# Reading a nanobody interface on ribosome-binding factor A

The starting design is a nanobody whose three binding loops, the CDRs, rest against a largely helical face of ribosome-binding factor A from a Chloroflexota bacterium. All structures and outcomes here are computed predictions, and none has been measured.

Target sequence: MGKKYRRRVSELIQINLTDLLGTKVNDPRLQGVTVTGVEVTPDTMRADVYVTALGDLEAREEIMAGLQSAAGWLRREVGARLRLRHTPELVFHWDPSLEYGERIDQLLSQIEATSPSTEAEADEDIGDDVPPVE

Starting nanobody: QVQLQESGGGLVQAGGSLRLSCAASGTISVNYAMGWYRQAPGKEREFVATIDYLGSTDYADSVKGRFTISRDNAKNTVYLQMNSLKPEDTAVYYCAVKRVFGDEPDYWGQGTQVTVSS

Co-folded model of the target and the binder:
Amino acid sequence: MGKKYRRRVSELIQINLTDLLGTKVNDPRLQGVTVTGVEVTPDTMRADVYVTALGDLEAREEIMAGLQSAAGWLRREVGARLRLRHTPELVFHWDPSLEYGERIDQLLSQIEATSPSTEAEADEDIGDDVPPVE
Amino acid sequence: QVQLQESGGGLVQAGGSLRLSCAASGTISVNYAMGWYRQAPGKEREFVATIDYLGSTDYADSVKGRFTISRDNAKNTVYLQMNSLKPEDTAVYYCAVKRVFGDEPDYWGQGTQVTVSS
Repeated sequence: MGKKYRRRVSELIQINLTDLLGTKVNDPRLQGVTVTGVEVTPDTMRADVYVTALGDLEAREEIMAGLQSAAGWLRREVGARLRLRHTPELVFHWDPSLEYGERIDQLLSQIEATSPSTEAEADEDIGDDVPPVE
Repeated sequence: QVQLQESGGGLVQAGGSLRLSCAASGTISVNYAMGWYRQAPGKEREFVATIDYLGSTDYADSVKGRFTISRDNAKNTVYLQMNSLKPEDTAVYYCAVKRVFGDEPDYWGQGTQVTVSS
């Protein structure tokens, strides 16, 4: 499968995991978890899912345990939504660059009061949405 | 339940252009793509193009570079701009909705005839 296919799968897995974690999971450990990225391996057998949330190290451990406990269910729900013939195994990783998210947001808010140009996440070039606008 | 309404078919000279439209009733989730299939007389229905909710497109090799699929999310409508039409593009064109990675469409329109005369 080419890069285009893996990018689409990664994007749709991220969107669907975000929805599942926000609307269907009742585990209190998983409230407030944000999916920051998904990377599907070239063989499409594994999806590396990066997450963050605000909190201390003990909250991180509880979140990761909750994700591990829910991983099978999350994988089945994502596969059903996308109709993947083989759904990648979900492997969760903590994203440490965003464990300072509130502090980063505070710094960005101060920067944006003086420089309002920094909203774009590093989205891959999912490309041009629509090269002719209509 | 999703209903699909095609329009824009007709008769056109070879080398000409047509724009097909398909309006969908109801909300189509991000996990679906909309697209076009076509069926010429005596042949099996074949894939032409799809576009997913995020704007990612796929085309059959026979139409790449000549056809462009696009989407207007506000109108819940997809378009197929068909340029450089050839007699072999003559077919009934069907709008369809399928899961992005699914094999077969879940919903079909009634079809619109496109005839390309030489």

Numbering is sequential along each chain and follows no antibody scheme. In CDR1, Val30 touches target Ile15 and Asn31 hydrogen-bonds to target Asn16. In CDR2, Asp52 and Asp58 form salt bridges with target Arg8, and Asp58 also reaches target Lys4. CDR3 places Val100 and Phe101 around target Leu12, with Arg99 and Asp106 beside target Arg83.

Each candidate is made from the template, meaning the best design so far.

## 1. Phe101Arg

With Phe101Arg, predicted affinity falls steeply. The original ring lies among target Tyr5, Arg8, Val9, Leu12 and Leu84. The candidate has no reliable pose, but a mostly hydrophobic site bordered by arginine is probably a costly place for a positive charge.

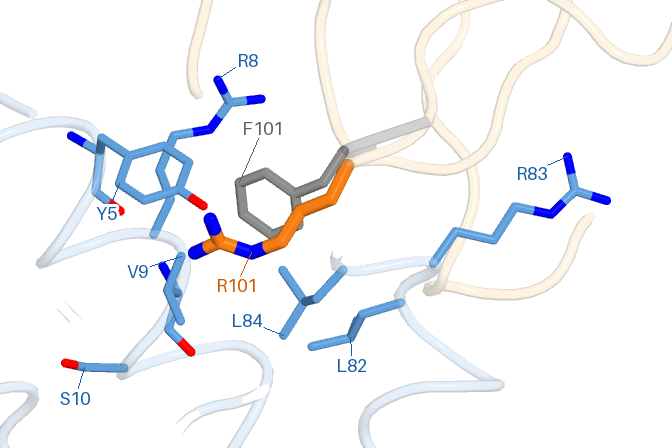
Phe101Arg overlaid on the earlier pose, with the old side chain gray, the new one orange, and target residues including Tyr5, Val9 and Leu84 blue. Dashes in these pictures mark polar contacts in a single prediction; the discussion ignores those that don't recur across predictions.

## 2. Asn31Trp

The Asn31Trp candidate is inferior by the score. Asparagine hydrogen-bonds to target Asn16 and touches target Arg81 and Leu82. Tryptophan may be too bulky to do the same, though its placement is uncertain.

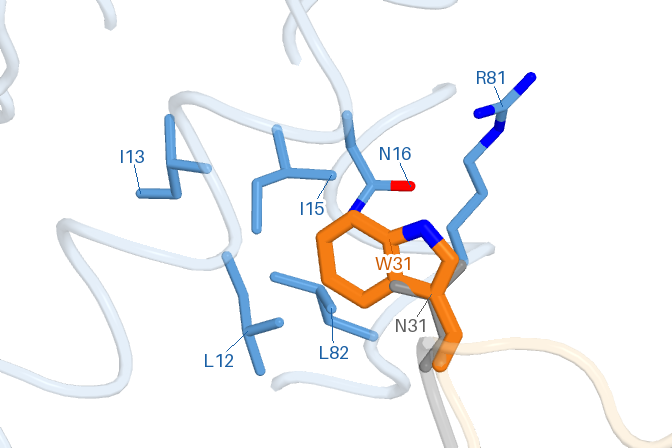
Asn31Trp overlaid on the earlier pose near target Asn16, Arg81 and Leu82.

## 3. Val100Trp

Val100Trp makes predicted affinity fall sharply. The compact valine rests on target Leu12, and the candidate cannot be placed dependably. A plausible reading is that the indole ring lacks room.

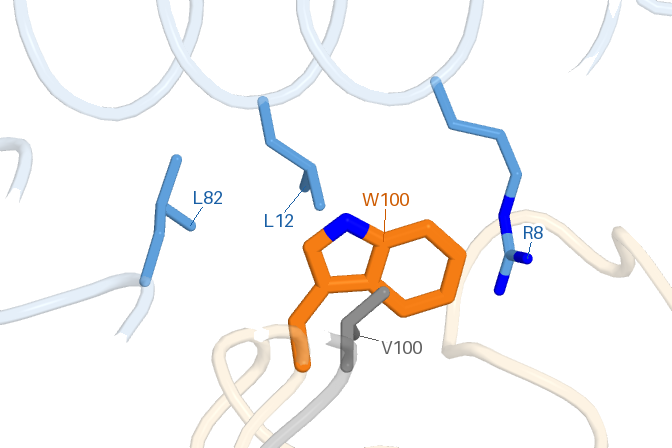
Val100Trp overlaid on the earlier pose near target Arg8, Leu12 and Leu82.

## 4. Phe101Met/Asp106Trp

By the score, Phe101Met/Asp106Trp is far inferior. It removes both the well-packed aromatic ring and the salt bridge to target Arg83, and no trustworthy pose emerges. Either mutation could be responsible.

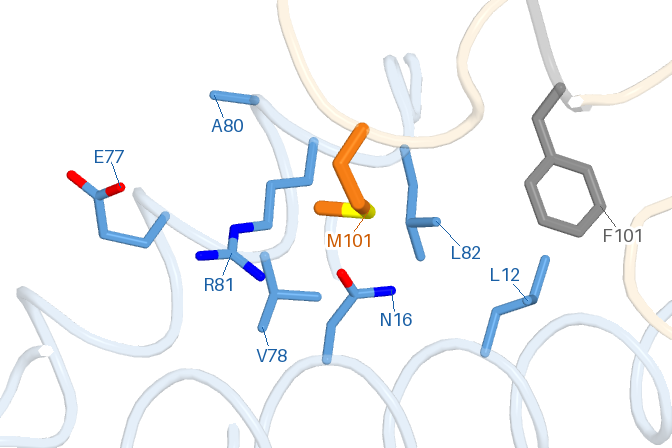
Phe101Met overlaid on the earlier pose, with target Leu12, Arg81 and Leu82.

## 5. Ser56Phe/Gly102Ser

With Ser56Phe/Gly102Ser, predicted affinity rises greatly. Binder Ser56 hydrogen-bonds to target Arg8, whereas Phe56 spreads across target Lys4, Arg7, Arg8 and Glu11. These charged residues have hydrocarbon stems on which a ring can lie. The pose shifts, and binder Leu54 gains contact with target Leu12.

Position 102 only grazes the target before and after, so the ring is the likelier cause, although the pair does not isolate it. Both mutations enter the template.

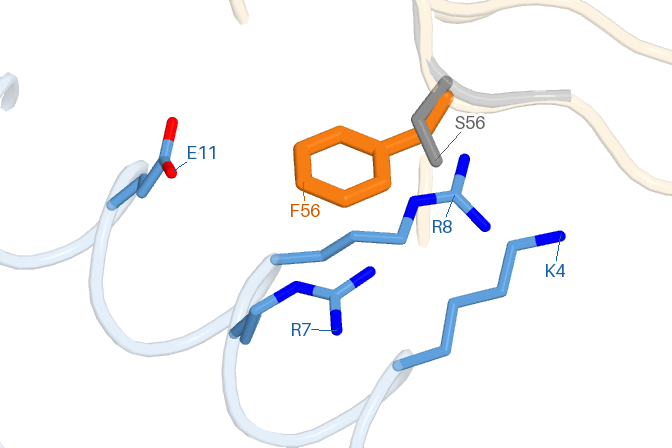
Ser56Phe beside target Lys4, Arg7, Arg8 and Glu11, with the old binder overlaid on the new pose.

## 6. Ser29Arg/Asp106Tyr

Ser29Arg/Asp106Tyr is far inferior to the new template by the score. Binder position 29, previously without a steady partner, gains a salt bridge to target Asp123. However, position 106 loses its bridge to target Arg83, the pose shifts, and binder Arg99 loses its hydrogen bond to the target Ala80 backbone. Reaching the acidic tail apparently does not repay those losses.

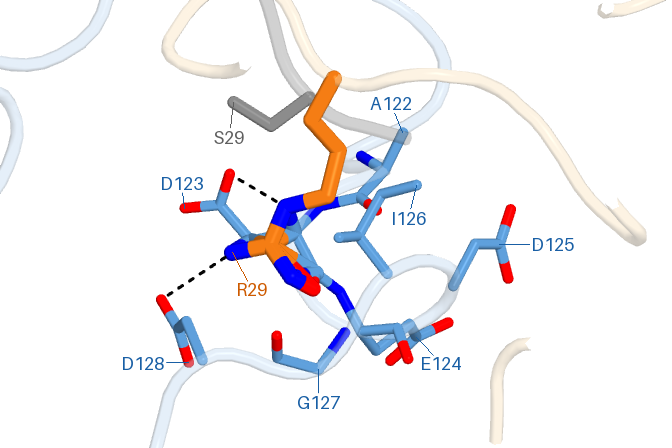
Ser29Arg near target Asp123 and its neighbours, with the old binder overlaid on the new pose.

## 7. Asn31Asp

Predicted affinity falls with Asn31Asp. Aspartate keeps the hydrogen bond to target Asn16 and the contact with Leu82, and also touches target Arg81. Binder Asp103 even gains a salt bridge to target Arg85. These contacts do not explain the decline.

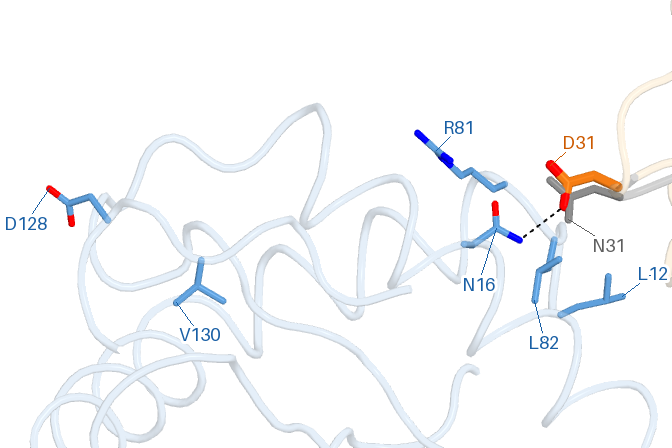
Asn31Asp among target Asn16, Arg81 and Leu82.

## 8. Tyr53Asn/Arg99Trp

The Tyr53Asn/Arg99Trp candidate is inferior by the score. In a shifted pose, binder Trp99 lies against target Arg81, Leu82 and Arg83 but lacks arginine's hydrogen bonds to the target backbone at Ala80 and Arg81. That loss may be the cost. Binder position 53 has no lasting contact in either form, though an indirect effect remains possible.

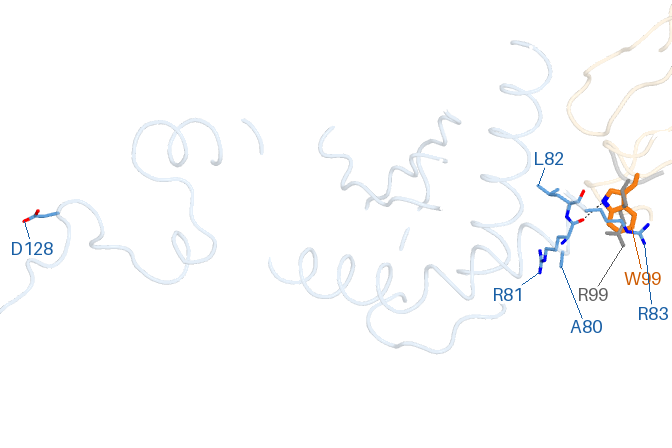
Arg99Trp beside target Ala80, Arg81, Leu82 and Arg83.

## 9. Ile28Lys/Phe101Ile

Ile28Lys/Phe101Ile brings a large fall in predicted affinity, and the pose becomes unreliable. Binder Ile28 has no steady target partner, so suspicion rests on position 101, where a branched side chain may not fill the space of a flat ring. A contribution from Lys28 cannot be excluded.

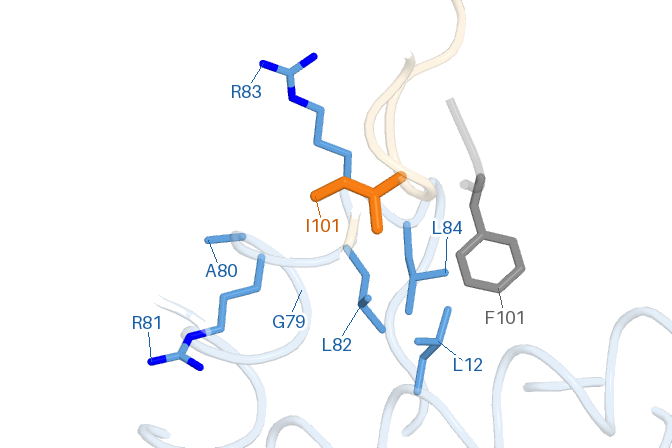
Phe101Ile overlaid on the earlier pose near target Leu12, Leu82 and Leu84.

## 10. Asp52Tyr

Asp52Tyr is far inferior by the score. Aspartate pairs with target Arg8, a salt bridge that neutral tyrosine cannot make. Crowding may add to the penalty, but there is no dependable pose to inspect.

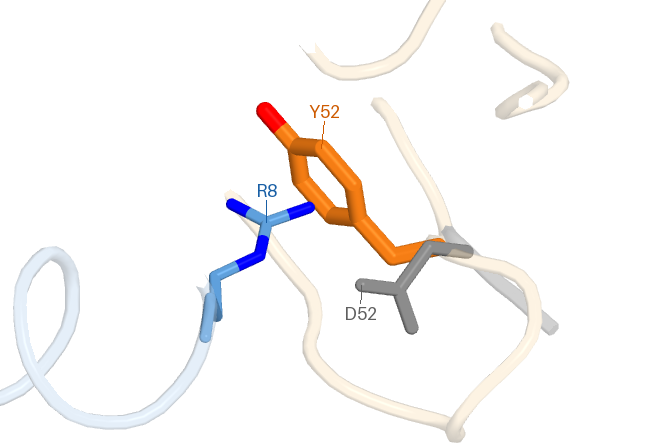
Asp52Tyr overlaid on the earlier pose beside target Arg8.

## 11. Val30Leu/Ser102Thr

Under Val30Leu/Ser102Thr, predicted affinity falls. Binder Leu30 still touches target Ile15, and Thr102 sits more fully against target Arg83. Yet binder Asp106 loses its bridge to that arginine, and binder Arg99 its bond to the target Ala80 backbone. Small additions of bulk may thus disturb polar contacts elsewhere.

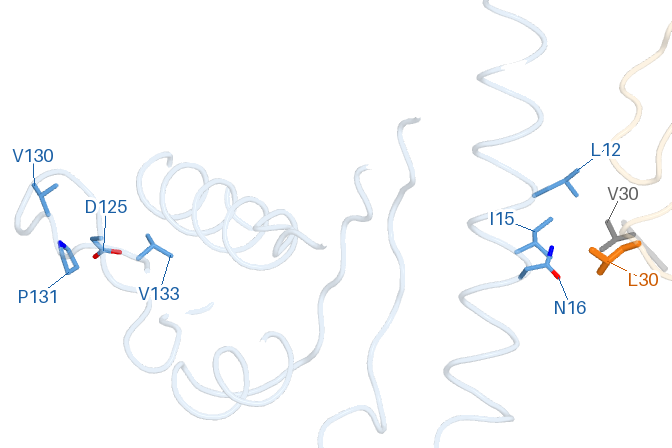
Val30Leu near target Leu12, Ile15 and Asn16.

## 12. Arg99Lys

The Arg99Lys candidate is superior by the score and becomes the template. As the pose shifts, lysine keeps the hydrogen bond to the target Arg81 backbone, loses the one to Ala80, and stays against the like-charged target Arg83. The contacts offer no clear reason for the gain, though a slimmer side chain may fit more easily there.

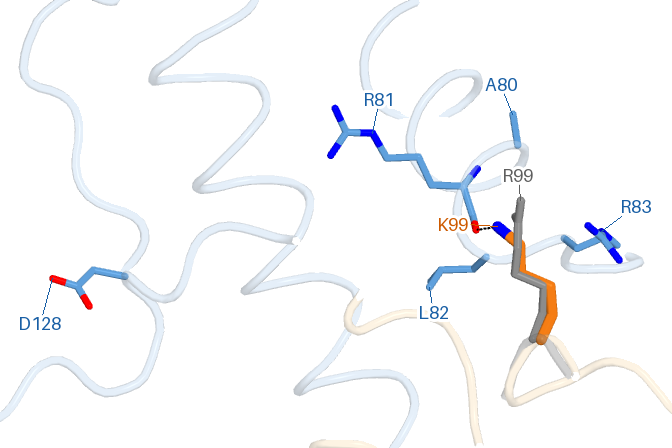
Arg99Lys beside target Ala80, Arg81 and Arg83.

## 13. Thr57Met/Asp58Gly

Predicted affinity falls heavily with Thr57Met/Asp58Gly. Binder Thr57 makes a backbone hydrogen bond with target Lys4, and Asp58 bridges to target Lys4 and Arg8. Neither replacement holds a steady contact. Other contacts rearrange, including a new backbone bond between binder Phe101 and target Leu82, but these seem unable to offset the loosened CDR2.

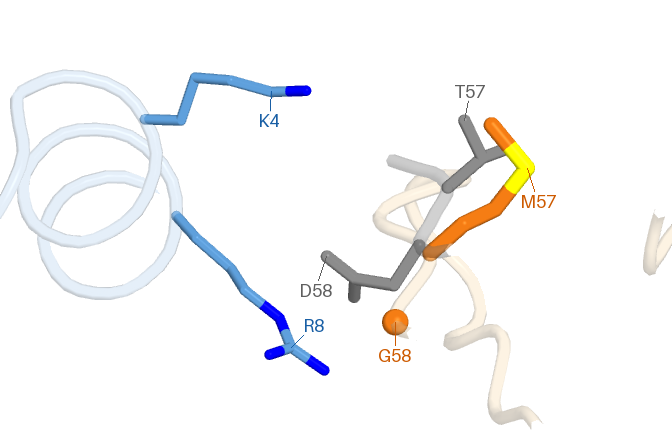
Thr57Met/Asp58Gly beside target Lys4 and Arg8.

## 14. Ser102Asp

Ser102Asp leaves predicted affinity essentially unchanged, so the template keeps serine. Where serine only brushes target Arg83, aspartate forms a salt bridge. The attraction may be cancelled by the cost of drawing charged groups out of water.

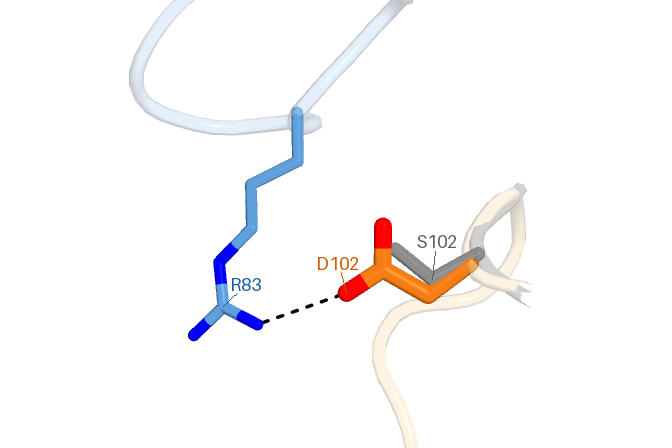
Ser102Asp beside target Arg83.

## 15. Phe56Leu

By the score, Phe56Leu is inferior. Leucine still touches target Arg7 and Arg8 and adds a backbone hydrogen bond with the latter, but no longer reaches target Lys4. The pose shifts, separating binder Leu54 from target Leu12 and Ile15, and binder Val100 from target Arg8. This single mutation suggests that the broad ring helps seat the wider interface.

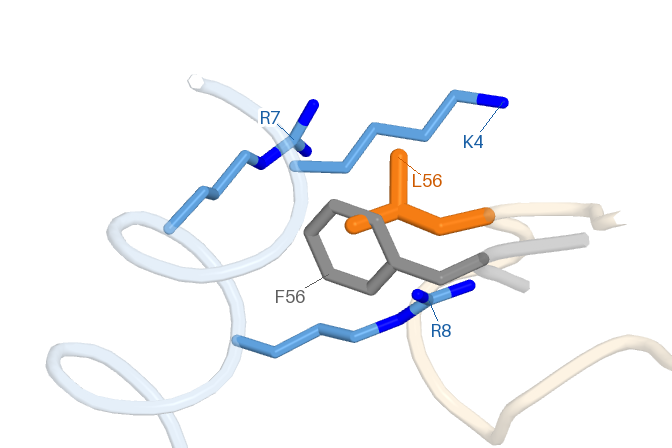
Phe56Leu against target Lys4, Arg7 and Arg8.

## 16. Val100Trp

When Val100Trp is made in the current template, predicted affinity again falls sharply. Valine here touches target Arg8 and Leu12, and tryptophan yields no credible pose. The same result in two backgrounds supports the idea of a tight space.

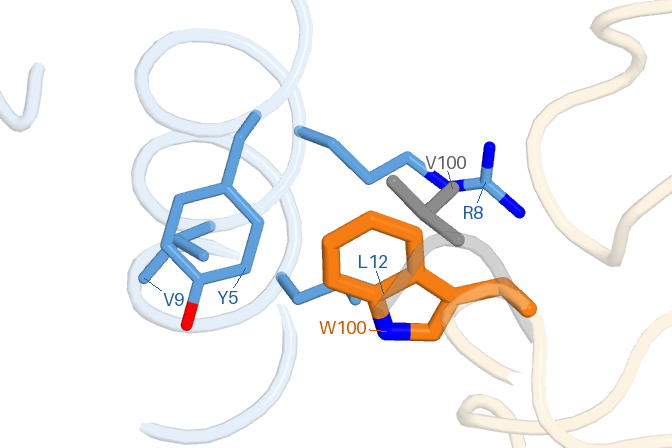
Val100Trp with target Tyr5, Arg8, Val9 and Leu12.

## 17. Leu54Tyr

Leu54Tyr is far inferior by the score. Leucine nestles among target Glu11, Leu12 and Ile15. The longer, polar-tipped tyrosine probably fits this helical surface poorly, although its pose is too uncertain to confirm that.

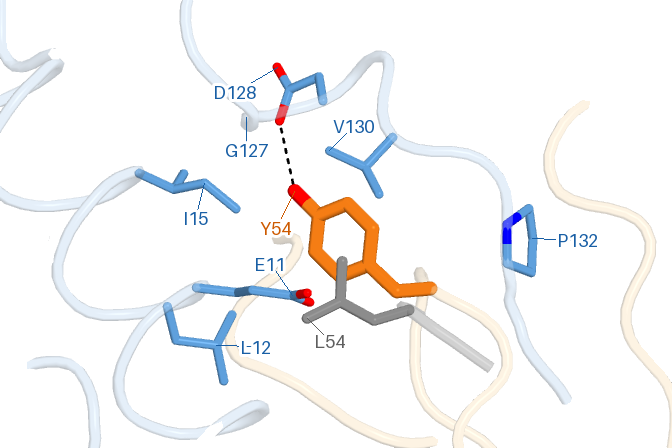
Leu54Tyr with target Glu11, Leu12 and Ile15.

## What this target wants

The best design carries Ser56Phe/Arg99Lys/Gly102Ser. It is far superior to the start by the score, and its interface is predicted with confidence.

Final nanobody: QVQLQESGGGLVQAGGSLRLSCAASGTISVNYAMGWYRQAPGKEREFVATIDYLGFTDYADSVKGRFTISRDNAKNTVYLQMNSLKPEDTAVYYCAVKKVFSDEPDYWGQGTQVTVSS

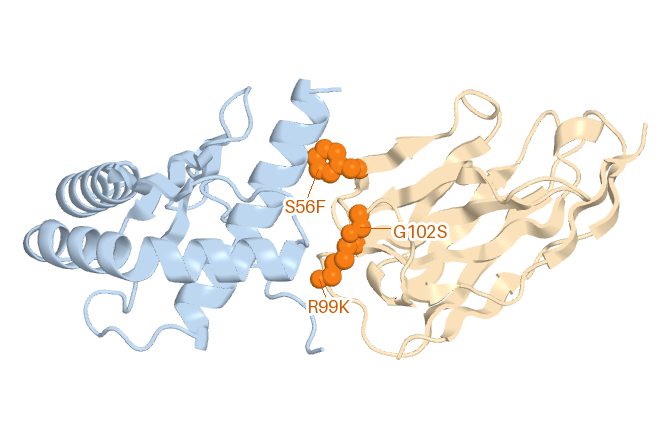
The final complex, with the target pale blue, the binder pale orange, and the Ser56Phe/Arg99Lys/Gly102Ser side chains as orange spheres.

Around target Lys4 and Arg8, the predictions favor acidic side chains at binder positions 52 and 58, together with phenylalanine at 56. On the hydrophobic patch around target Leu12, they favor binder Phe101 flanked by the modest aliphatic side chains of Leu54 and Val100. Near target Arg83, they prefer lysine to arginine at binder position 99 and appear to favor Asp106, which is only mutated alongside other positions. Serine and aspartate serve about equally at binder position 102, while Asn31 is the preferred partner for target Asn16.

The predictions argue against large aromatics at binder positions 31, 52, 54 and 100, against replacing Phe101, and against removing the acidic residues that meet the target's basic side chains. An extra salt bridge does not by itself promise higher predicted affinity, especially when an established contact is lost in exchange.